Side-chain replacements in a nanobody against a DUF3037 protein

The target was a DUF3037 domain-containing protein from Bacteroidota: MQGKHLFEYSIIRYVPKVERGEAINLGIIMFCKELGYLKLKYKLDKVRLRAFHCDADIDNLEMHLRSFELVSIGDETAFGIASLEQTFRFRWLASKRSTILQTSEIHPGFCDDPDEMLAHLFKELVDC

The starting nanobody, numbered sequentially along its chain: QVQLQESGGGLVQAGSSLRLACAATGSDIEFFAMGWYRQAPGKQRGMVAIILTNGDPGYADSVKGRFTISRDNAKNTVYLQMNSLKPEDTATYYCHAVNDDDAPFYIGEYGYWGQGTQVTVSS

A model of the two together, with the target as the first chain:
Amino acid sequence: MQGKHLFEYSIIRYVPKVERGEAINLGIIMFCKELGYLKLKYKLDKVRLRAFHCDADIDNLEMHLRSFELVSIGDETAFGIASLEQTFRFRWLASKRSTILQTSEIHPGFCDDPDEMLAHLFKELVDC
Amino acid sequence: QVQLQESGGGLVQAGSSLRLACAATGSDIEFFAMGWYRQAPGKQRGMVAIILTNGDPGYADSVKGRFTISRDNAKNTVYLQMNSLKPEDTATYYCHAVNDDDAPFYIGEYGYWGQGTQVTVSS
Repeated sequence: MQGKHLFEYSIIRYVPKVERGEAINLGIIMFCKELGYLKLKYKLDKVRLRAFHCDADIDNLEMHLRSFELVSIGDETAFGIASLEQTFRFRWLASKRSTILQTSEIHPGFCDDPDEMLAHLFKELVDC
Repeated sequence: QVQLQESGGGLVQAGSSLRLACAATGSDIEFFAMGWYRQAPGKQRGMVAIILTNGDPGYADSVKGRFTISRDNAKNTVYLQMNSLKPEDTATYYCHAVNDDDAPFYIGEYGYWGQGTQVTVSS
């Protein structure tokens, strides 16, 4: 074990056409139950996205990601999934879907500081 | 274009059980996150239970361990089994559906609502 705290993460991917089998990484969802940590980090690079898929609807994609971000934060007074417990919200965020946003398998790891680990994963897996 | 019809409400004694059903028409619920909300007189509508498209359930703290949400996609119906009912569970119970592909609606009041069924629990 390389750190003090078990965490789990999933990669958020843009999949404009499932039948093409092409995906581009947009962000990371990271969960550390022990620390009450659930956070999403993403980047919408318009030039890169349009080069990947010329018809990319960036506004629609951002709308989906903003909703994911709100679910990650949570709000006990919200009506939907954002009002549920953190573990359930992470499982929903990381679940398989048939939409233009998809996620990778969940990967475990260990960290000392979850914010530093999230920044590291984002740099290695998403950022150029 | 989804229509929701609740049933199974009524007047019961404290400690009793009830099973609510929500029958959907117009679309297949297998693509919807389904939920039960309730509203007592003079209160705001509050979440009771949500069940995801994959069958994973979530509950408000006040009902955890007493209520069970389930879905039967073949019958296009969602259920709420309510055990050990208390007077504070008295409310109008509403069925709710929100499409999984409509991400902005995962966290709001958007989606489709039934007209409600009354549950009254006397002491």

All structures here were computed, and every effect on binding is a prediction drawn from them, not a measurement.

The first candidate combined Y106L and I107S in the nanobody's CDR3, and predicted affinity rose. Tyr106 had rested against the target's Trp92, whereas leucine only grazed target Phe79, as did both side chains at position 107. Binder Pro104 took up contact with Trp92, and framework Met47 gained a backbone hydrogen bond with Phe79. The benefit may have come from this rearrangement around the smaller residues. Both replacements were kept, making this the current lead.

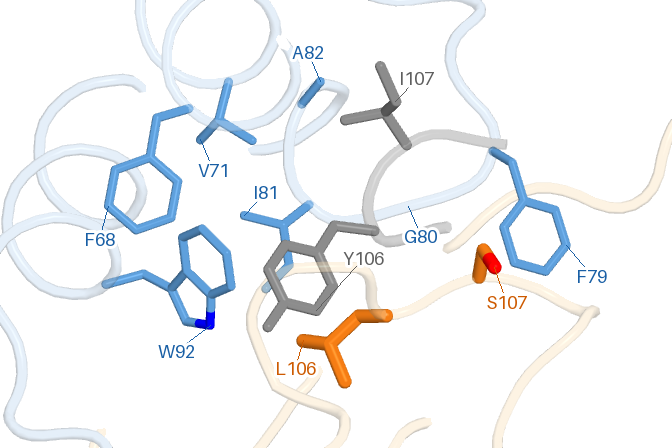
Y106L and I107S near target Phe79, Ile81 and Trp92, with old side chains in gray, new ones in orange and target residues in blue. Only one of the repeated predictions is pictured each time, with dashes for its possible hydrogen bonds; the description keeps to bonds found in a majority of the models.

G58L, in CDR2, had a strongly negative predicted effect. Gly58 had lain in light contact with target Leu84 and Phe88, and with leucine there the complex could not be modelled reliably. Glycine takes little room and allows unusual backbone angles, and either property may have been needed.

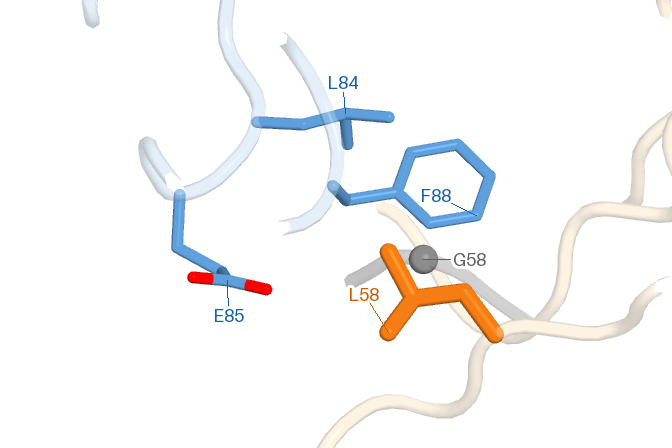
G58L with target Leu84, Glu85 and Phe88.

Pairing D56N in CDR2 with F105L in CDR3 left predicted affinity about level. Asp56 had skimmed target Phe88 and Arg91, while asparagine sat more firmly against Phe88. Position 105 traded a faint touch on target Trp92 for packing and a backbone hydrogen bond with Ile81. These added contacts brought no clear benefit, and the current lead stayed.

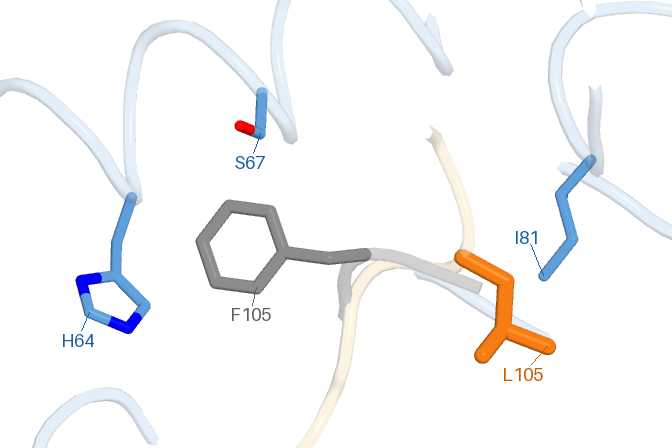
F105L with target His64, Ser67 and Ile81.

With S107Y and G108W in CDR3, the next candidate came out behind in the prediction. Trp108 leaned on target Phe79, which glycine had only brushed, but Tyr107 found no lasting partner. Binder Asp101 lost its hydrogen bond to target Ser98, and Pro104 left target Trp92. The added bulk probably disturbed the rest of the loop.

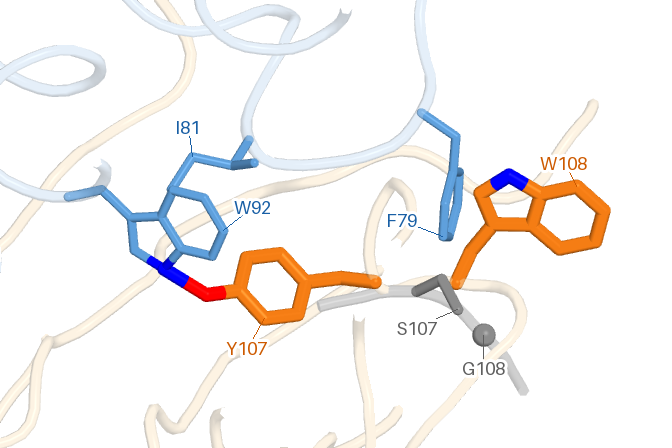
S107Y and G108W with target Phe79, Ile81 and Trp92.

A103L, also in CDR3, was predicted to boost binding. Alanine had made no steady contact, but the longer leucine reached target Ile81, a natural hydrophobic partner. Binder Ile50 also settled against target Leu84 and Asp101 against Thr99, while framework Tyr37 gained a hydrogen bond to the backbone of target Phe79 as Met47 lost its own. Filling unused space seemed to help seat the wider interface, and this became the current lead.

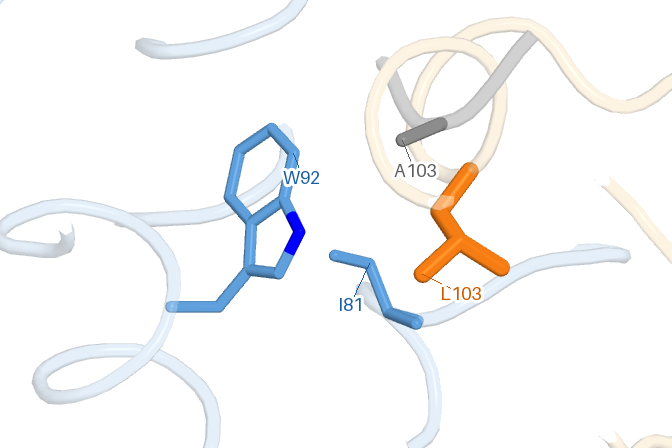
A103L with target Ile81 and Trp92, the old binder laid onto the new pose.

D101Y, in the same loop, made little difference to the prediction. Aspartate had hydrogen-bonded to target Ser98 and lain against Thr99, whereas tyrosine only grazed Thr99. Binder Phe105 gained backbone hydrogen bonds with target Gly80 and Ile81, but Leu103 lost its hold on Ile81. Gains and losses apparently cancelled, and Asp101 was retained.

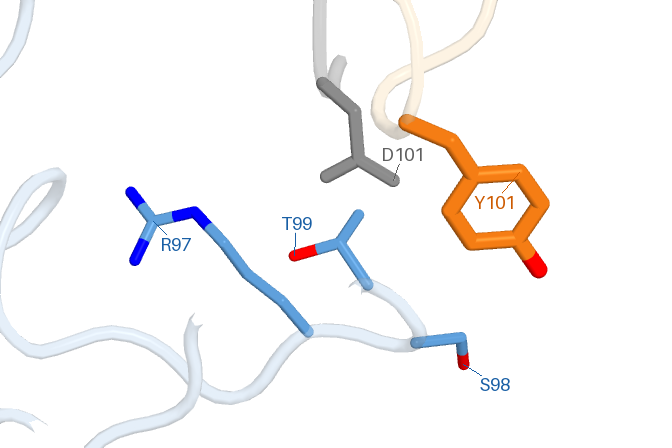
D101Y with target Arg97, Ser98 and Thr99.

Predicted affinity fell sharply with G58E in CDR2. Glutamate reached target Phe88 and formed a salt bridge with Arg91, far more than glycine had offered. However, the nanobody shifted on the target, pulling framework Tyr37 off Phe79 and Met47 off Gly80. Since both a hydrophobic and a charged replacement had fared badly, the original pose probably depended on the small size or flexibility of Gly58.

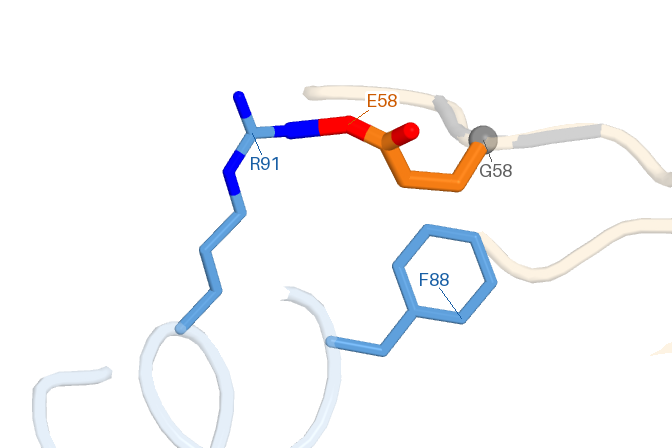
G58E with target Phe88 and Arg91, the old binder laid onto the new pose.

The CDR3 pair L103M and G108S gave a poorer predicted binder. Methionine lay against target Trp92 instead of Ile81, and serine drew closer to target Phe79 than glycine had. The supporting contacts that binder Tyr37, Ile50 and Asp101 had gained with Leu103 disappeared. That suggested leucine was the better fit, although Ser108 could have shared the blame.

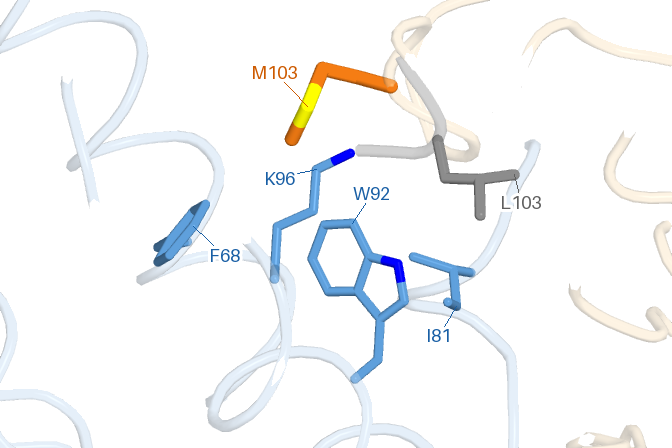
L103M with target Phe68, Ile81, Trp92 and Lys96.

L52R, in CDR2, came out ahead in the prediction. Arginine preserved leucine's contacts with target Phe88 and Trp92 and added a hydrogen bond to Ser95. Its long stem and flat, charged end suit aromatic rings, and that end can also donate hydrogen bonds. Nearby, binder Asp56 closed in on Phe88, and the backbone of Tyr59 gained a hydrogen bond to target Glu85. Arg52 was carried forward in the current lead.

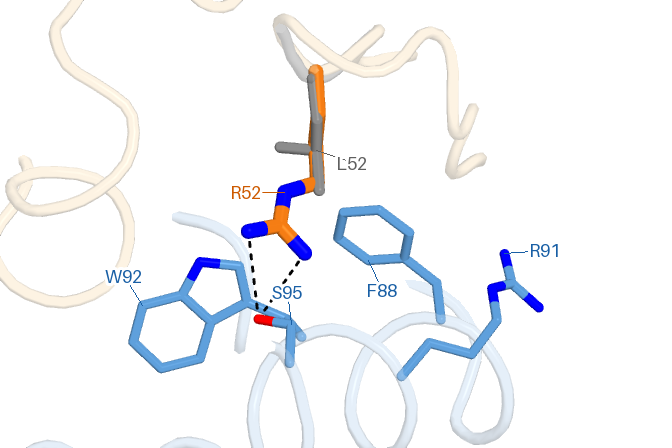
L52R with target Phe88, Arg91, Trp92 and Ser95.

The predicted effect of F105Y in CDR3 was essentially neutral. Phe105 by now rested against His64 and Ser67 on a target helix, and tyrosine did the same. Its extra hydroxyl found no new partner, and the replacement was not adopted.

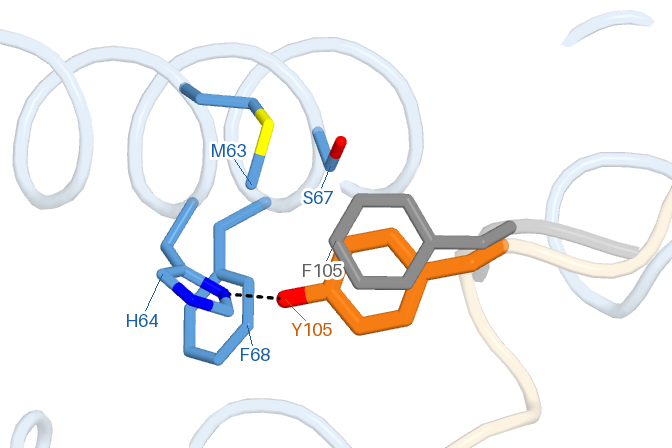
F105Y with target Met63, His64, Ser67 and Phe68.

D56Y in CDR2, together with L106I in CDR3, was predicted to diminish binding. Tyr56 stayed against target Phe88 and Arg91 but could not reproduce aspartate's salt bridge, and the backbone of binder Pro57 lost its hydrogen bond to Arg91. Leu106 had been lying against target Phe79 and Gly80, whereas isoleucine, which branches nearer the backbone, held no steady contact. Either replacement could have caused the decline.

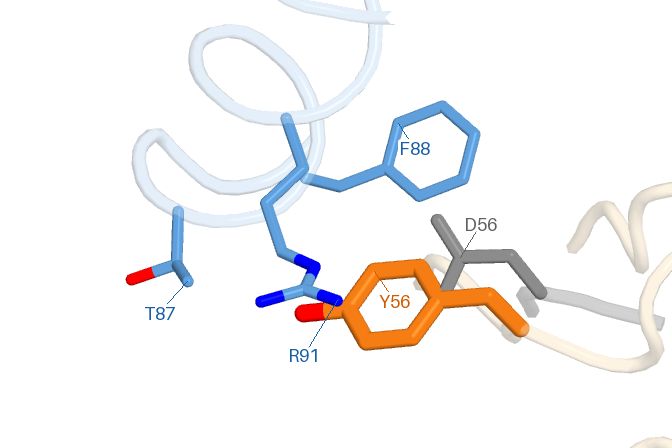
D56Y with target Thr87, Phe88 and Arg91.

A candidate carrying P104L and S107H in CDR3 roughly tied with the current lead in the prediction. Proline had contacted only target Trp92, while leucine also reached His64, Ser67 and Phe68. Binder Phe105 gave up His64 and Ser67, however, so one residue seemed largely to take over its neighbor's job. His107, like serine, just skimmed target Phe79. Neither replacement was kept.

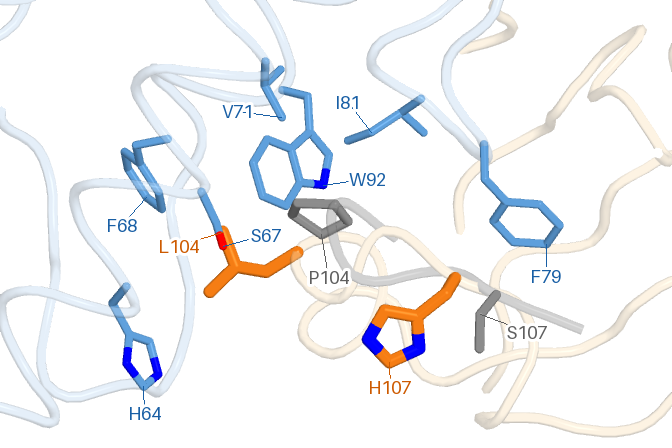
P104L and S107H with target His64, Ser67, Phe68, Val71, Phe79, Ile81 and Trp92.

Combining D100I and L106I in CDR3 produced a much poorer predicted binder. Asp100 had lightly touched target Trp92, and Leu106 had met Phe79 and Gly80, but this candidate had no dependable modelled pose to compare. Both candidates containing Ile106 had now lost ground, which cast suspicion on it without isolating its effect.

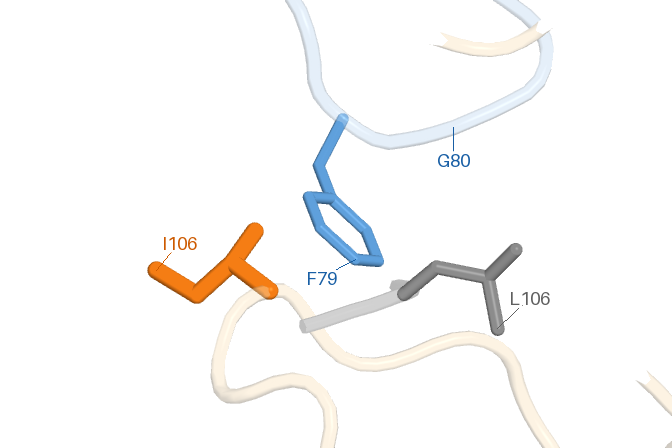
L106I with target Phe79 and Gly80, the variant laid onto the earlier design's pose.

For R52I with Y59H, both in CDR2, the predicted effect was strongly negative. Isoleucine kept contact with target Trp92 but lost arginine's reach to Phe88 and Ser95. His59 only brushed target Leu84, without the hydrogen bonds that the Tyr59 backbone had made with Glu85. The nanobody also moved, and binder Asp56 left target Arg91. Together the replacements appeared to remove the polar links that positioned CDR2.

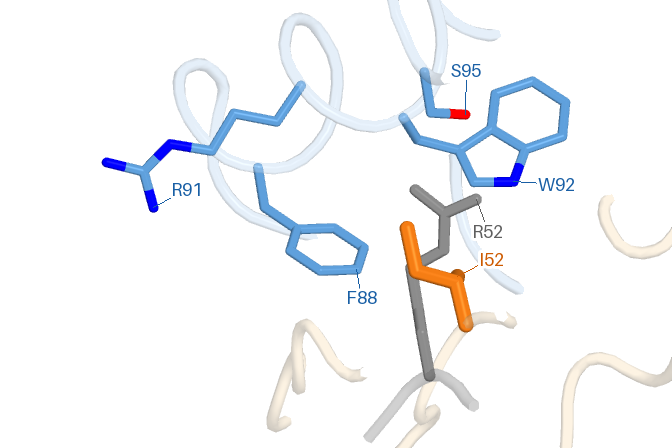
R52I with target Phe88, Arg91, Trp92 and Ser95.

Predicted affinity rose with P104Y and F105R in CDR3. Tyr104 extended proline's contact with target Trp92 to His64, Ser67 and Phe68, and it hydrogen-bonded to His64. Arg105 gave up phenylalanine's packing and only grazed His64 and target Phe79. Binder Asp101 gained contact with target Arg97 and a hydrogen bond to the Ser98 backbone, while Leu106 left target Gly80 and met Leu70. Leu104 had covered the same patch without a gain, so tyrosine's ring and hydrogen bond plausibly mattered, though Arg105 may have contributed. Both entered the current lead.

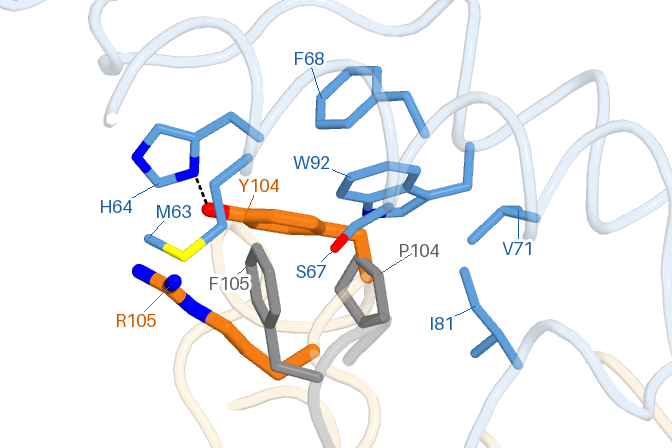
P104Y and F105R with target Met63, His64, Ser67, Phe68, Val71, Ile81 and Trp92.

D56E, in CDR2, left predicted binding much as it was. The longer acid preserved both the contact with target Phe88 and the salt bridge with Arg91, although the backbone of binder Pro57 lost its hydrogen bond to Arg91. Asp56 remained in the current lead.

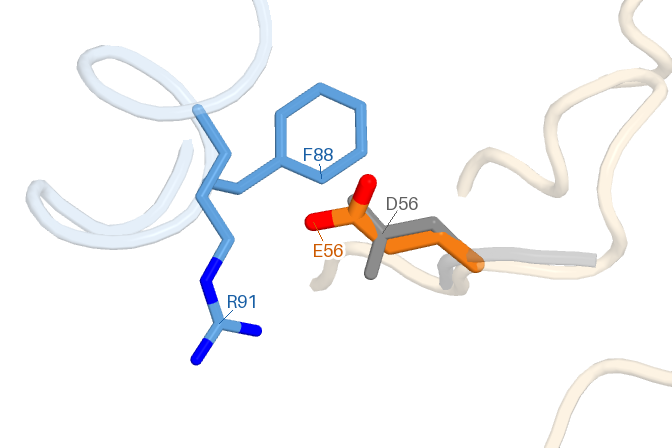
D56E with target Phe88 and Arg91.

Restoring two starting residues, through R52L in CDR2 and L106Y in CDR3, put the candidate far behind in the prediction. Leu52 still met target Phe88 and Trp92 but could not hydrogen-bond to Ser95. Tyr106 lost leucine's contact with target Leu70 and only skimmed Phe79. Backbone hydrogen bonds from binder Tyr59 to target Glu85 and from Asp100 to Trp92 also vanished. The result agreed with the earlier benefit of Arg52, though the share due to each reversal was unknown.

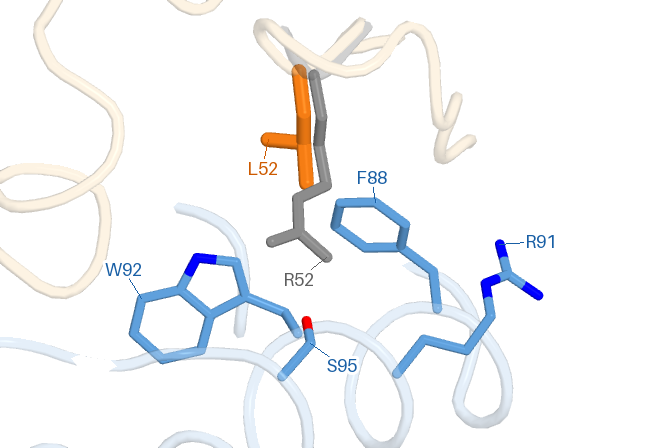
R52L with target Phe88, Arg91, Trp92 and Ser95.

With D56V in CDR2, predicted affinity hardly moved. Valine only brushed target Phe88 and gave up the salt bridge with Arg91, and the backbone hydrogen bonds of binder Pro57 and Tyr59 went too. The contacts did not explain why this cost so little. The salt bridge seemed dispensable, so its loss alone probably did not account for the earlier decline with D56Y and L106I. The current lead was unchanged.

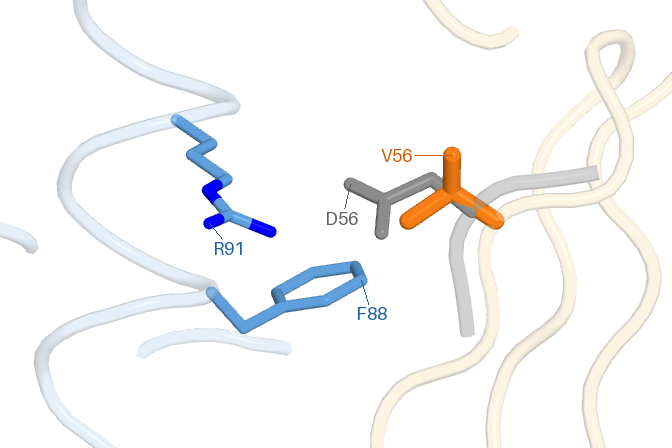
D56V with target Phe88 and Arg91.

The best design overall carried L52R, A103L, P104Y, F105R, Y106L and I107S. It was a far better predicted binder than the start, with a confidently modelled interface.

Its sequence was: QVQLQESGGGLVQAGSSLRLACAATGSDIEFFAMGWYRQAPGKQRGMVAIIRTNGDPGYADSVKGRFTISRDNAKNTVYLQMNSLKPEDTATYYCHAVNDDDLYRLSGEYGYWGQGTQVTVSS

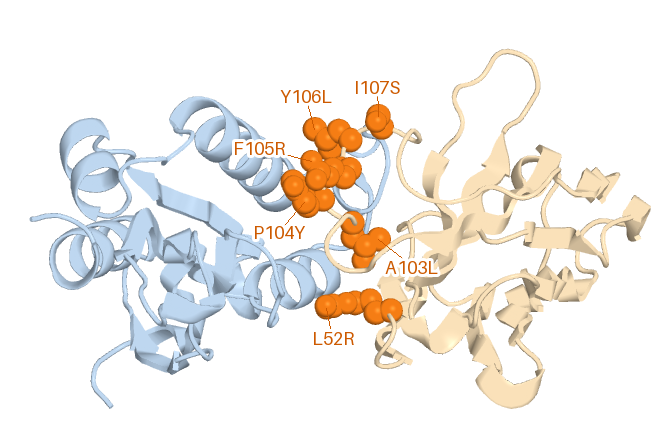
The whole final complex, with the target pale blue, the binder pale orange and side chains that differ from the start as orange spheres.

For this target, the predictions favored covering its aromatic and hydrophobic surface with side chains that could also reach nearby polar groups. In CDR2, that meant arginine at 52, lying against target Phe88 and Trp92 and bonding to Ser95. In CDR3, it meant leucine at 103 against target Ile81 and Trp92, and tyrosine at 104 across His64, Ser67, Phe68 and Trp92. Leucine at 106 met target Leu70, although it and Tyr104 were only ever introduced alongside other replacements. Unchanged binder residues supplied the rest: Tyr37 and Trp113 on target Phe79, Met47 and Ile50 around Leu84, Lys64 and the Tyr59 backbone at Glu85, and Asp101 along the loop from Arg97 to Thr99.

Binder positions 56 and 105 tolerated varied chemistry, and Asp101 could be replaced at little predicted cost. The predictions argued most clearly against replacing Gly58. With less certainty, because the replacements came in pairs, they also disfavored replacing Gly108, putting isoleucine or tyrosine at 106, and changing Asp100 or Tyr59. Above all, they favored new contacts that left the existing ones in place, since even a fresh salt bridge did not make up for a displaced pose.